# Exploring substitutions in a minibinder against a putative Se/S carrier protein

The target is the putative Se/S carrier protein-like domain-containing protein from Bacillota.

Target sequence: MQEYFGIAAFRSRQQVLRFEAALKREGLPVRVISTPREVALGCGLSVQFPIEDAPAVIDAVNRLHPEHLIGVYRVEKGGGRSKLTVLRQ

Starting binder: HSKNKRVFYIDVTTPAWIPVDDKDGYASIMVMVRVLPRVNKELKKLGLVATEIDLIGDKDLGRRKYDKEDGIEYPLTRKTYRIKVEDAQ

Predicted structure:
Amino acid sequence: MQEYFGIAAFRSRQQVLRFEAALKREGLPVRVISTPREVALGCGLSVQFPIEDAPAVIDAVNRLHPEHLIGVYRVEKGGGRSKLTVLRQ
Amino acid sequence: HSKNKRVFYIDVTTPAWIPVDDKDGYASIMVMVRVLPRVNKELKKLGLVATEIDLIGDKDLGRRKYDKEDGIEYPLTRKTYRIKVEDAQ
């Protein structure tokens, strides 16, 4: 089964939490996702958002200029495969 | 030569730091989030930028590698990524 969503990834845990809070304040149904420590080549957190909200998230990036942004991506996940499409970096 | 699309394939041999019981698939996603900036750094030297990364192969090589930081052995895998690129603008 294929799953589609967006993520905004940062190098800093603090920036992930700040960005999540900002998006929630704007009424967006976002959440933080985390990974096991084995993947932590840096911050293991990202802000997950419904893909239909990507324009609003990108507008927020452009308005807030958050520090340490890696990028905003569309994720397609399923069948043991994962694909990222770059929306903003 | 008449390429209308720019697609690169890379193989990365790495310990399987990703948990084998990854039910959510988030670890695999976060590995790609960390790989993309490094790929883009190299692509930038060629005037290119990655727009998509797709994990299309993940082969267990039948060998293990000792990880000094964790003090345990991990399966050695070969991951194949397909990367779409555009001219950097």

Every binding verdict here comes from a predicted interface, so structures and outcomes are computed, not measured.

## Met32Leu

Met32Leu ranks lower than the starting design, which remains the current lead. In the binder's helix, leucine rests against target Ser82 and Leu84 just as methionine does, and binder Ser28 even gains a hydrogen bond to Ser82. These contacts do not explain the drop.

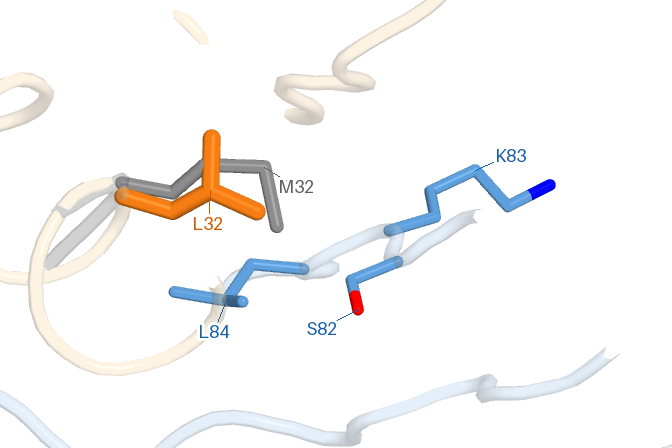
Met32Leu, with the old side chain in gray, the new one in orange and target Ser82, Lys83 and Leu84 in blue. These views use one predicted model apiece and draw its polar contacts as dashes; the text follows the consensus of the predictions, so the two can differ.

## Arg34Gln/Asn40Thr

Predicted binding is reduced with Arg34Gln/Asn40Thr. Both helix positions give up hydrogen bonds, Arg34 to the backbone of target Cys43 and Asn40 to target Gln89. The replacements only graze the target, perhaps because they are too short to reach those partners.

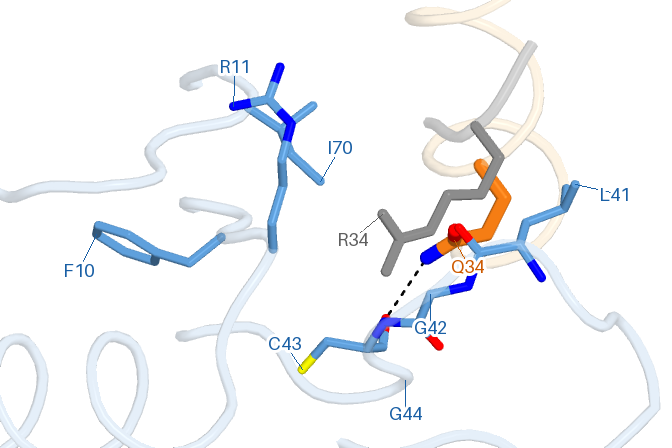
Arg34Gln beside target Leu41, Gly42 and Cys43.

## Arg34Pro/Ile56Tyr

Arg34Pro/Ile56Tyr ranks far worse, and the mutant cannot be placed reliably on the target. Ile56, in the second strand, has little contact to lose. Proline, however, removes arginine's hydrogen bond to target Cys43 and, lacking a backbone NH, may distort the helix.

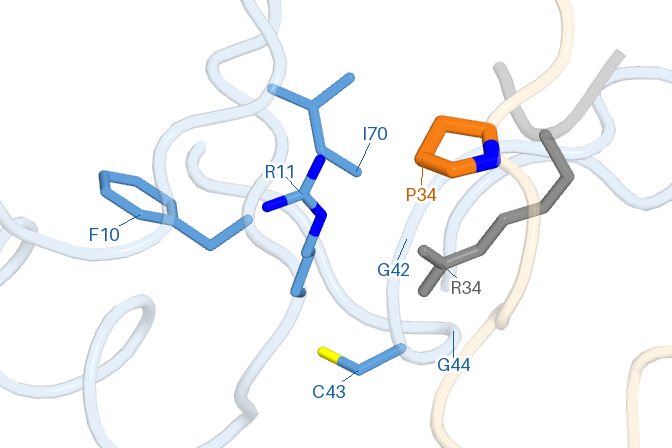
Arg34Pro near target Gly42, Cys43 and Gly44.

## Asn4Phe/Asp54Glu

Asn4Phe/Asp54Glu ranks higher and becomes the current lead. Loop position 4 makes no lasting target contact with either side chain. In the second strand, Glu54 still leans on target Lys83 but lacks aspartate's salt bridge to target Arg81. Nothing here accounts for the gain, and neither substitution can be credited alone.

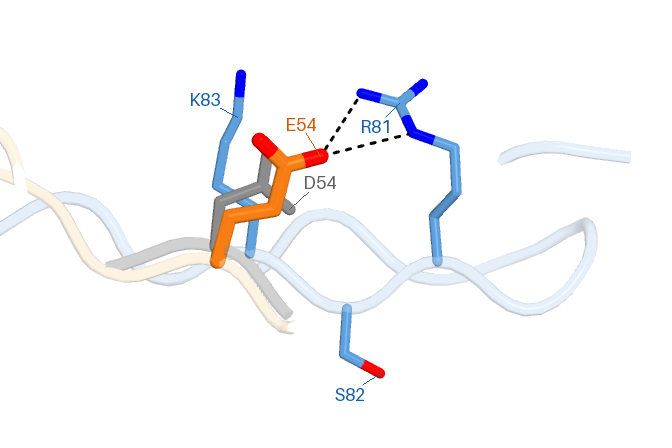
Asp54Glu alongside target Arg81, Ser82 and Lys83.

## Tyr26Leu/Met32Asn

Predicted affinity is much lower for Tyr26Leu/Met32Asn, which has no dependable pose. In the current lead's helix, Tyr26 hydrogen-bonds to target Arg31 and lies against Ile33 and Lys77, while Met32 covers target Ser82 through Leu84. Leucine cannot form that bond, and polar asparagine may suit Leu84 poorly.

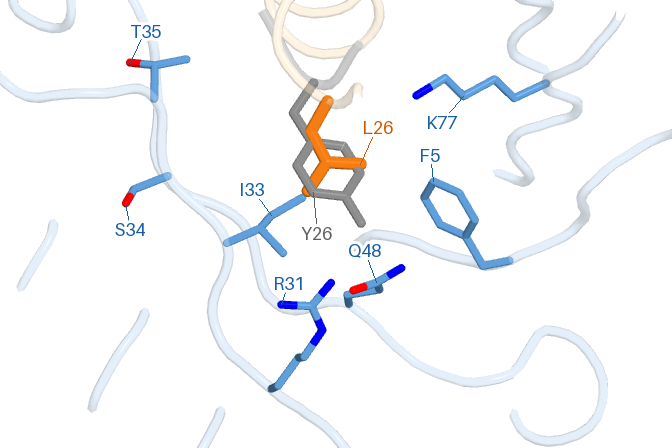
Tyr26Leu among target Arg31, Ile33 and Lys77.

## Met32Gln/Arg34Gly

Met32Gln/Arg34Gly strongly underperforms in silico. Gln32 keeps touching target Leu84 and adds hydrogen bonding to Ser82, but Gly34 loses arginine's bond to the target backbone, made at Leu41 in the current lead. That loss, or glycine's tendency to loosen helices, may outweigh the new polar contacts.

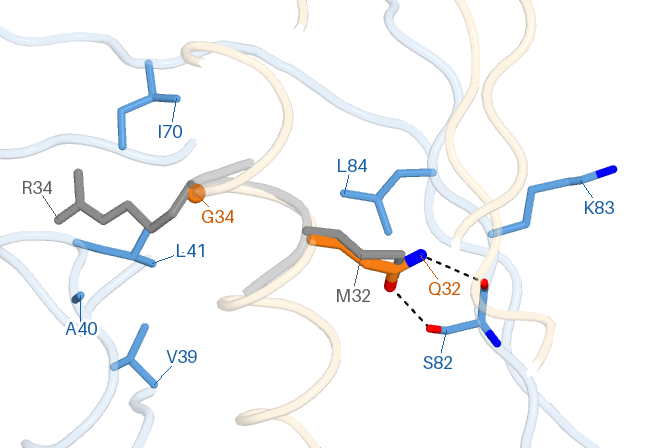
Met32Gln/Arg34Gly with target Leu41, Ser82 and Leu84.

## Ile29Met/Leu36Ser

The Ile29Met/Leu36Ser mutant ranks far lower, and its position on the target is uncertain. Ile29 normally nestles against target Phe5, Val75 and Lys77, and Leu36 against target Tyr73. A flexible methionine and a small polar serine probably weaken this hydrophobic face of the helix.

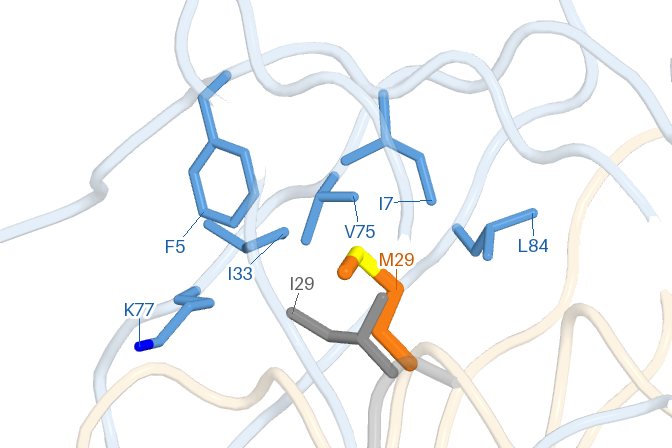
Ile29Met facing target Phe5, Val75 and Lys77.

## Asp11Leu

Predicted binding is greatly improved by Asp11Leu, which joins Asn4Phe/Asp54Glu in the current lead. Neither residue at this first-strand position steadily touches the target. Elsewhere, binder Pro19 gains contact with target Pro36 and Val39, and binder Glu52 with target Thr85, while binder Asp70 loses its salt bridge to target Arg37. The effect seems indirect: leucine suits a strand better than aspartate and may steady the fold.

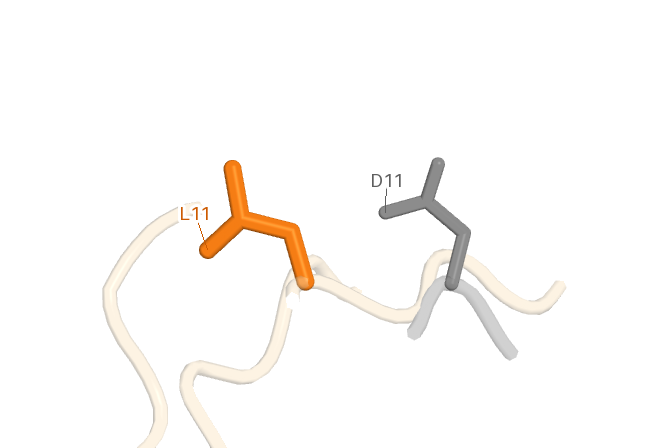
Asp11Leu, with the old binder laid onto the new pose and no target residue close enough to draw.

## Met30Phe/Met32Ala

Met30Phe/Met32Ala outperforms the current lead in silico and replaces it. Where Met30 meets only target Thr35, phenylalanine spreads from the helix across Ile33 through Thr35 and Gly44 through Ser46. Ala32 keeps contact with target Leu84 but releases Ser82. The ring plausibly fills this surface better, though the pairing leaves its share unresolved.

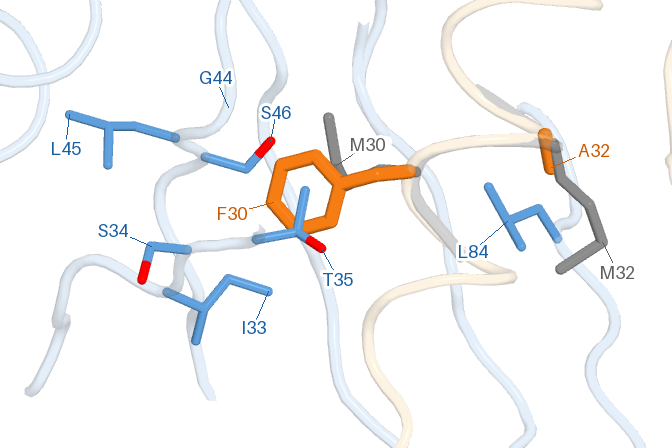
Met30Phe/Met32Ala with target Ile33, Thr35, Gly44, Ser46 and Leu84.

## Phe30Met/Asn40Ser

Phe30Met/Asn40Ser ranks far worse. Methionine retains only target Thr35 and Gly44 from the ring's broad footprint, and the shorter Ser40 loses the hydrogen bond to target Gln89. Either loss could contribute.

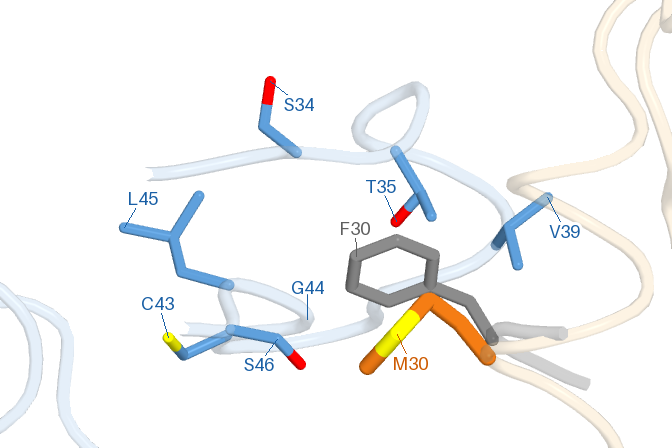
Phe30Met against target Thr35, Gly44 and Ser46.

## Tyr26Trp/Glu54Phe

With Tyr26Trp/Glu54Phe, predicted affinity is far lower. Trp26 abandons target Arg31, Ile33 and Lys77 for Thr35, Pro36 and a hydrogen bond to the Ser34 backbone. Binder Pro19 loses its contact with Pro36, possibly displaced by the larger ring. Phe54 lies against target Lys83 as glutamate does.

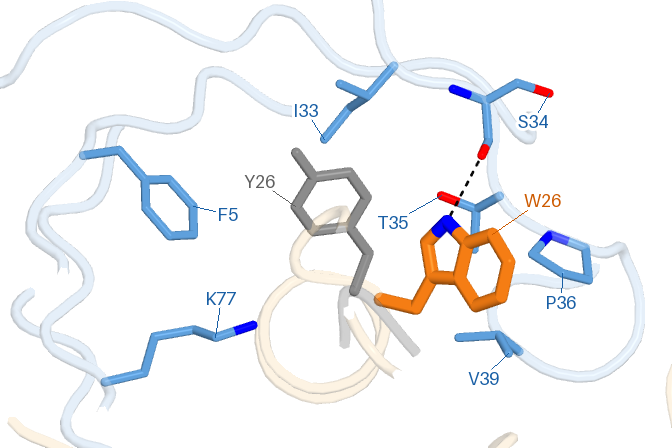
Tyr26Trp near target Ile33, Ser34, Thr35 and Pro36.

## Tyr26Phe/Ser28Ala

Tyr26Phe/Ser28Ala ranks much lower. Each helix residue loses a hydroxyl and its hydrogen bond, to target Arg31 and Ser82 respectively. The binder shifts, with Phe26 moving to target Ser34 through Pro36 and Ala28 meeting target Phe5 and Val75. This suggests that the hydroxyls help position the helix.

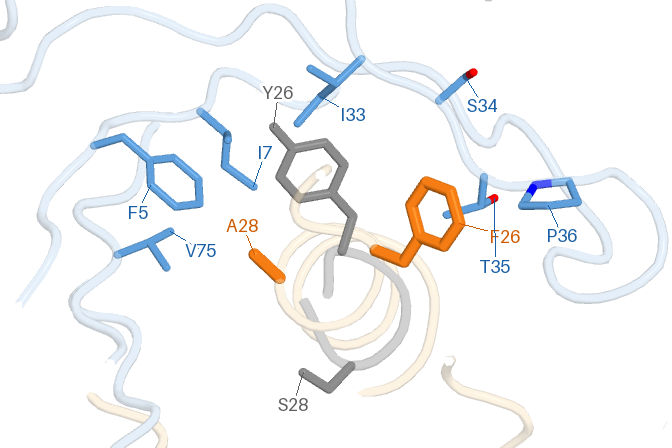
Tyr26Phe/Ser28Ala with target Phe5, Ser34, Pro36 and Val75.

## Tyr26Asn/Phe30Met

Predicted binding is sharply reduced by Tyr26Asn/Phe30Met. Asn26 still touches target Ile33 but hydrogen-bonds to the Ser34 backbone instead of Arg31, and Met30 reaches only target Thr35. The new bond apparently cannot make up for removing both aromatic rings.

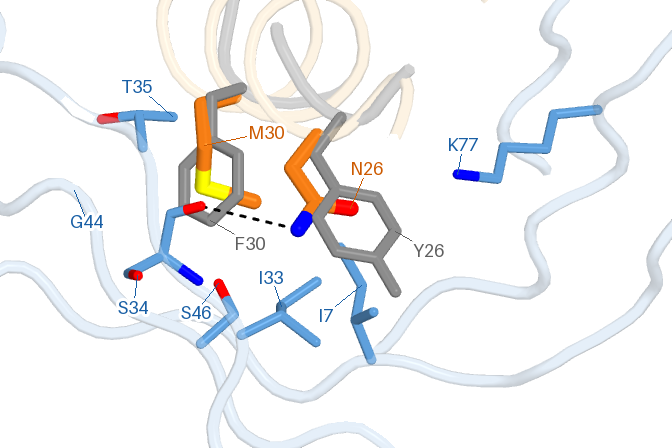
Tyr26Asn/Phe30Met beside target Ile33, Ser34 and Thr35.

## Phe30Met/Leu55Glu

Phe30Met/Leu55Glu underperforms in silico by a wide margin, yielding no trustworthy complex. Besides removing the ring at position 30, it puts a charge where the binder's second strand pairs with target Ser82. That pairing uses backbone atoms, but glutamate favors strands less than leucine and may unsettle it.

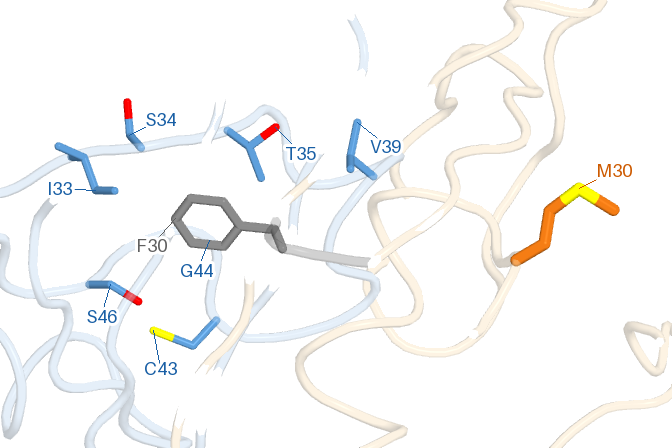
Phe30Met, laid onto the earlier design's pose, near target Ile33, Thr35 and Gly44.

## Thr51Trp/Glu52Leu

Thr51Trp/Glu52Leu ranks far worse, with no reliable placement. In the current lead's second strand, Thr51 pairs backbone to backbone with target Val86, and Glu52 rests on target Thr85. Bulky tryptophan might crowd this junction, although there are no dependable new contacts to confirm it.

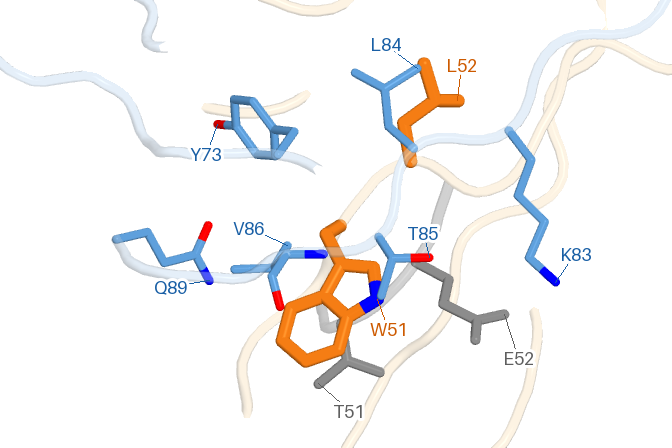
Thr51Trp/Glu52Leu, laid onto the earlier design's pose, alongside target Thr85 and Val86.

## Tyr26Asn/Arg34Asp

Predicted affinity is much lower with Tyr26Asn/Arg34Asp, and no convincing pose emerges. In the current lead, Tyr26 hydrogen-bonds to target Arg31, while Arg34 bonds to the backbone of target Val39 and lies along Ala40 and Leu41. Both replacements are shorter and one reverses a charge, so they probably cannot reproduce these interactions.

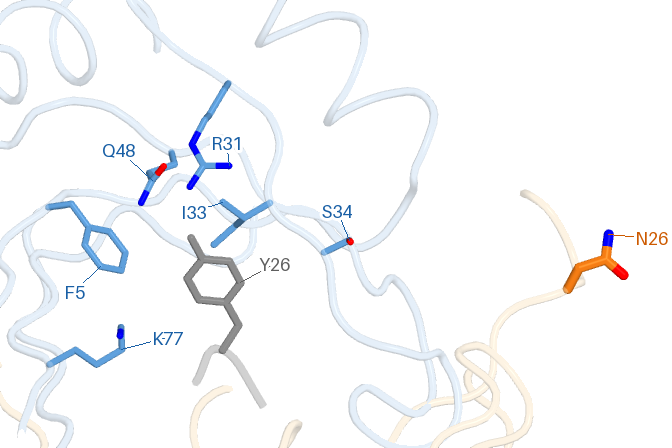
Tyr26Asn, laid onto the earlier design's pose, among target Arg31, Ile33 and Lys77.

## Phe30Tyr/Glu52Gln

Phe30Tyr/Glu52Gln ranks far lower. Tyr30 leaves phenylalanine's site for target Val39, and Gln52 touches target Lys83 instead of Thr85. The binder shifts, and its Tyr26 loses the bond to target Arg31. The site around position 30 may have no room for an added hydroxyl, though that substitution is not tested alone.

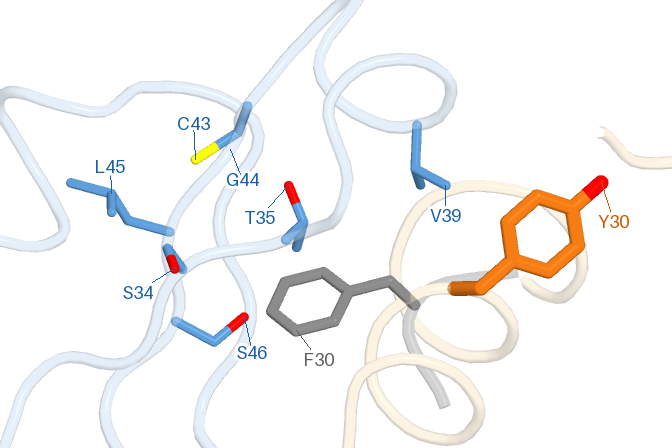
Phe30Tyr near target Thr35, Val39 and Gly44.

## Trp17Arg

Trp17Arg ranks worse than the current lead. Either side chain in the first strand only brushes target Glu38 and Val39, and arginine forms no salt bridge with that glutamate. Binder Pro19 loses contact with target Pro36, and binder Arg34 with target Ala40, so the cost may be indirect.

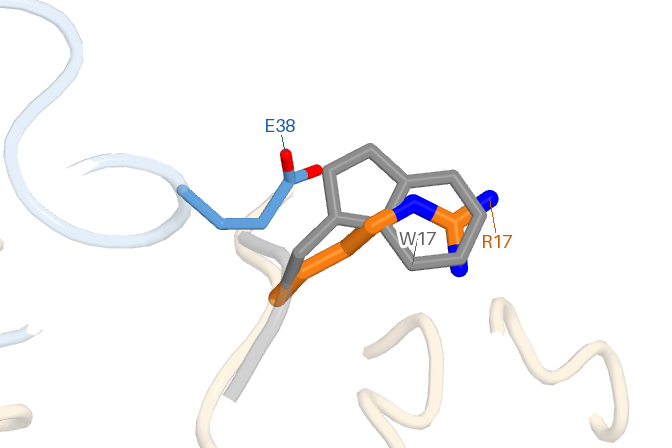
Trp17Arg beside target Glu38.

## The resulting design

The best design carries Asn4Phe/Asp11Leu/Met30Phe/Met32Ala/Asp54Glu. It ranks far higher than the starting binder, and its interface is predicted with confidence.

Final binder: HSKFKRVFYILVTTPAWIPVDDKDGYASIFVAVRVLPRVNKELKKLGLVATEIELIGDKDLGRRKYDKEDGIEYPLTRKTYRIKVEDAQ

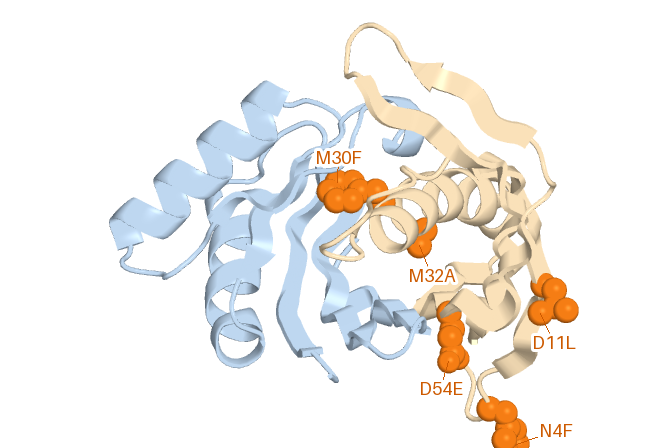
The final complex, with the target in pale blue, the binder in pale orange and the substituted side chains as orange spheres.

## What this target wants from a binder

The predictions favor a helix with phenylalanine at position 30, spanning target Ile33 through Thr35 and Gly44 through Ser46, and tyrosine at 26, bonded to target Arg31. Hydrophobic binder residues Ile29, Val33 and Leu36 cover target Phe5, Ile70 and Tyr73 respectively, and alanine suffices at 32 alongside Phe30. Binder Ser28, Arg34 and Asn40 add hydrogen bonds to target Ser82, the Val39 backbone and Gln89.

Beside the helix, binder positions 51, 53 and 55 pair through their backbones with target Val86, Leu84 and Ser82, which probably calls for strand-friendly side chains. Away from the interface, leucine is strongly favored over aspartate at 11.

The predictions disfavor Met32Leu and Trp17Arg individually. They also disfavor every tested mutant that replaces Tyr26, Phe30 or Arg34, shortens Asn40, or puts tryptophan at 51 or glutamate at 55, although those warnings rest on paired substitutions.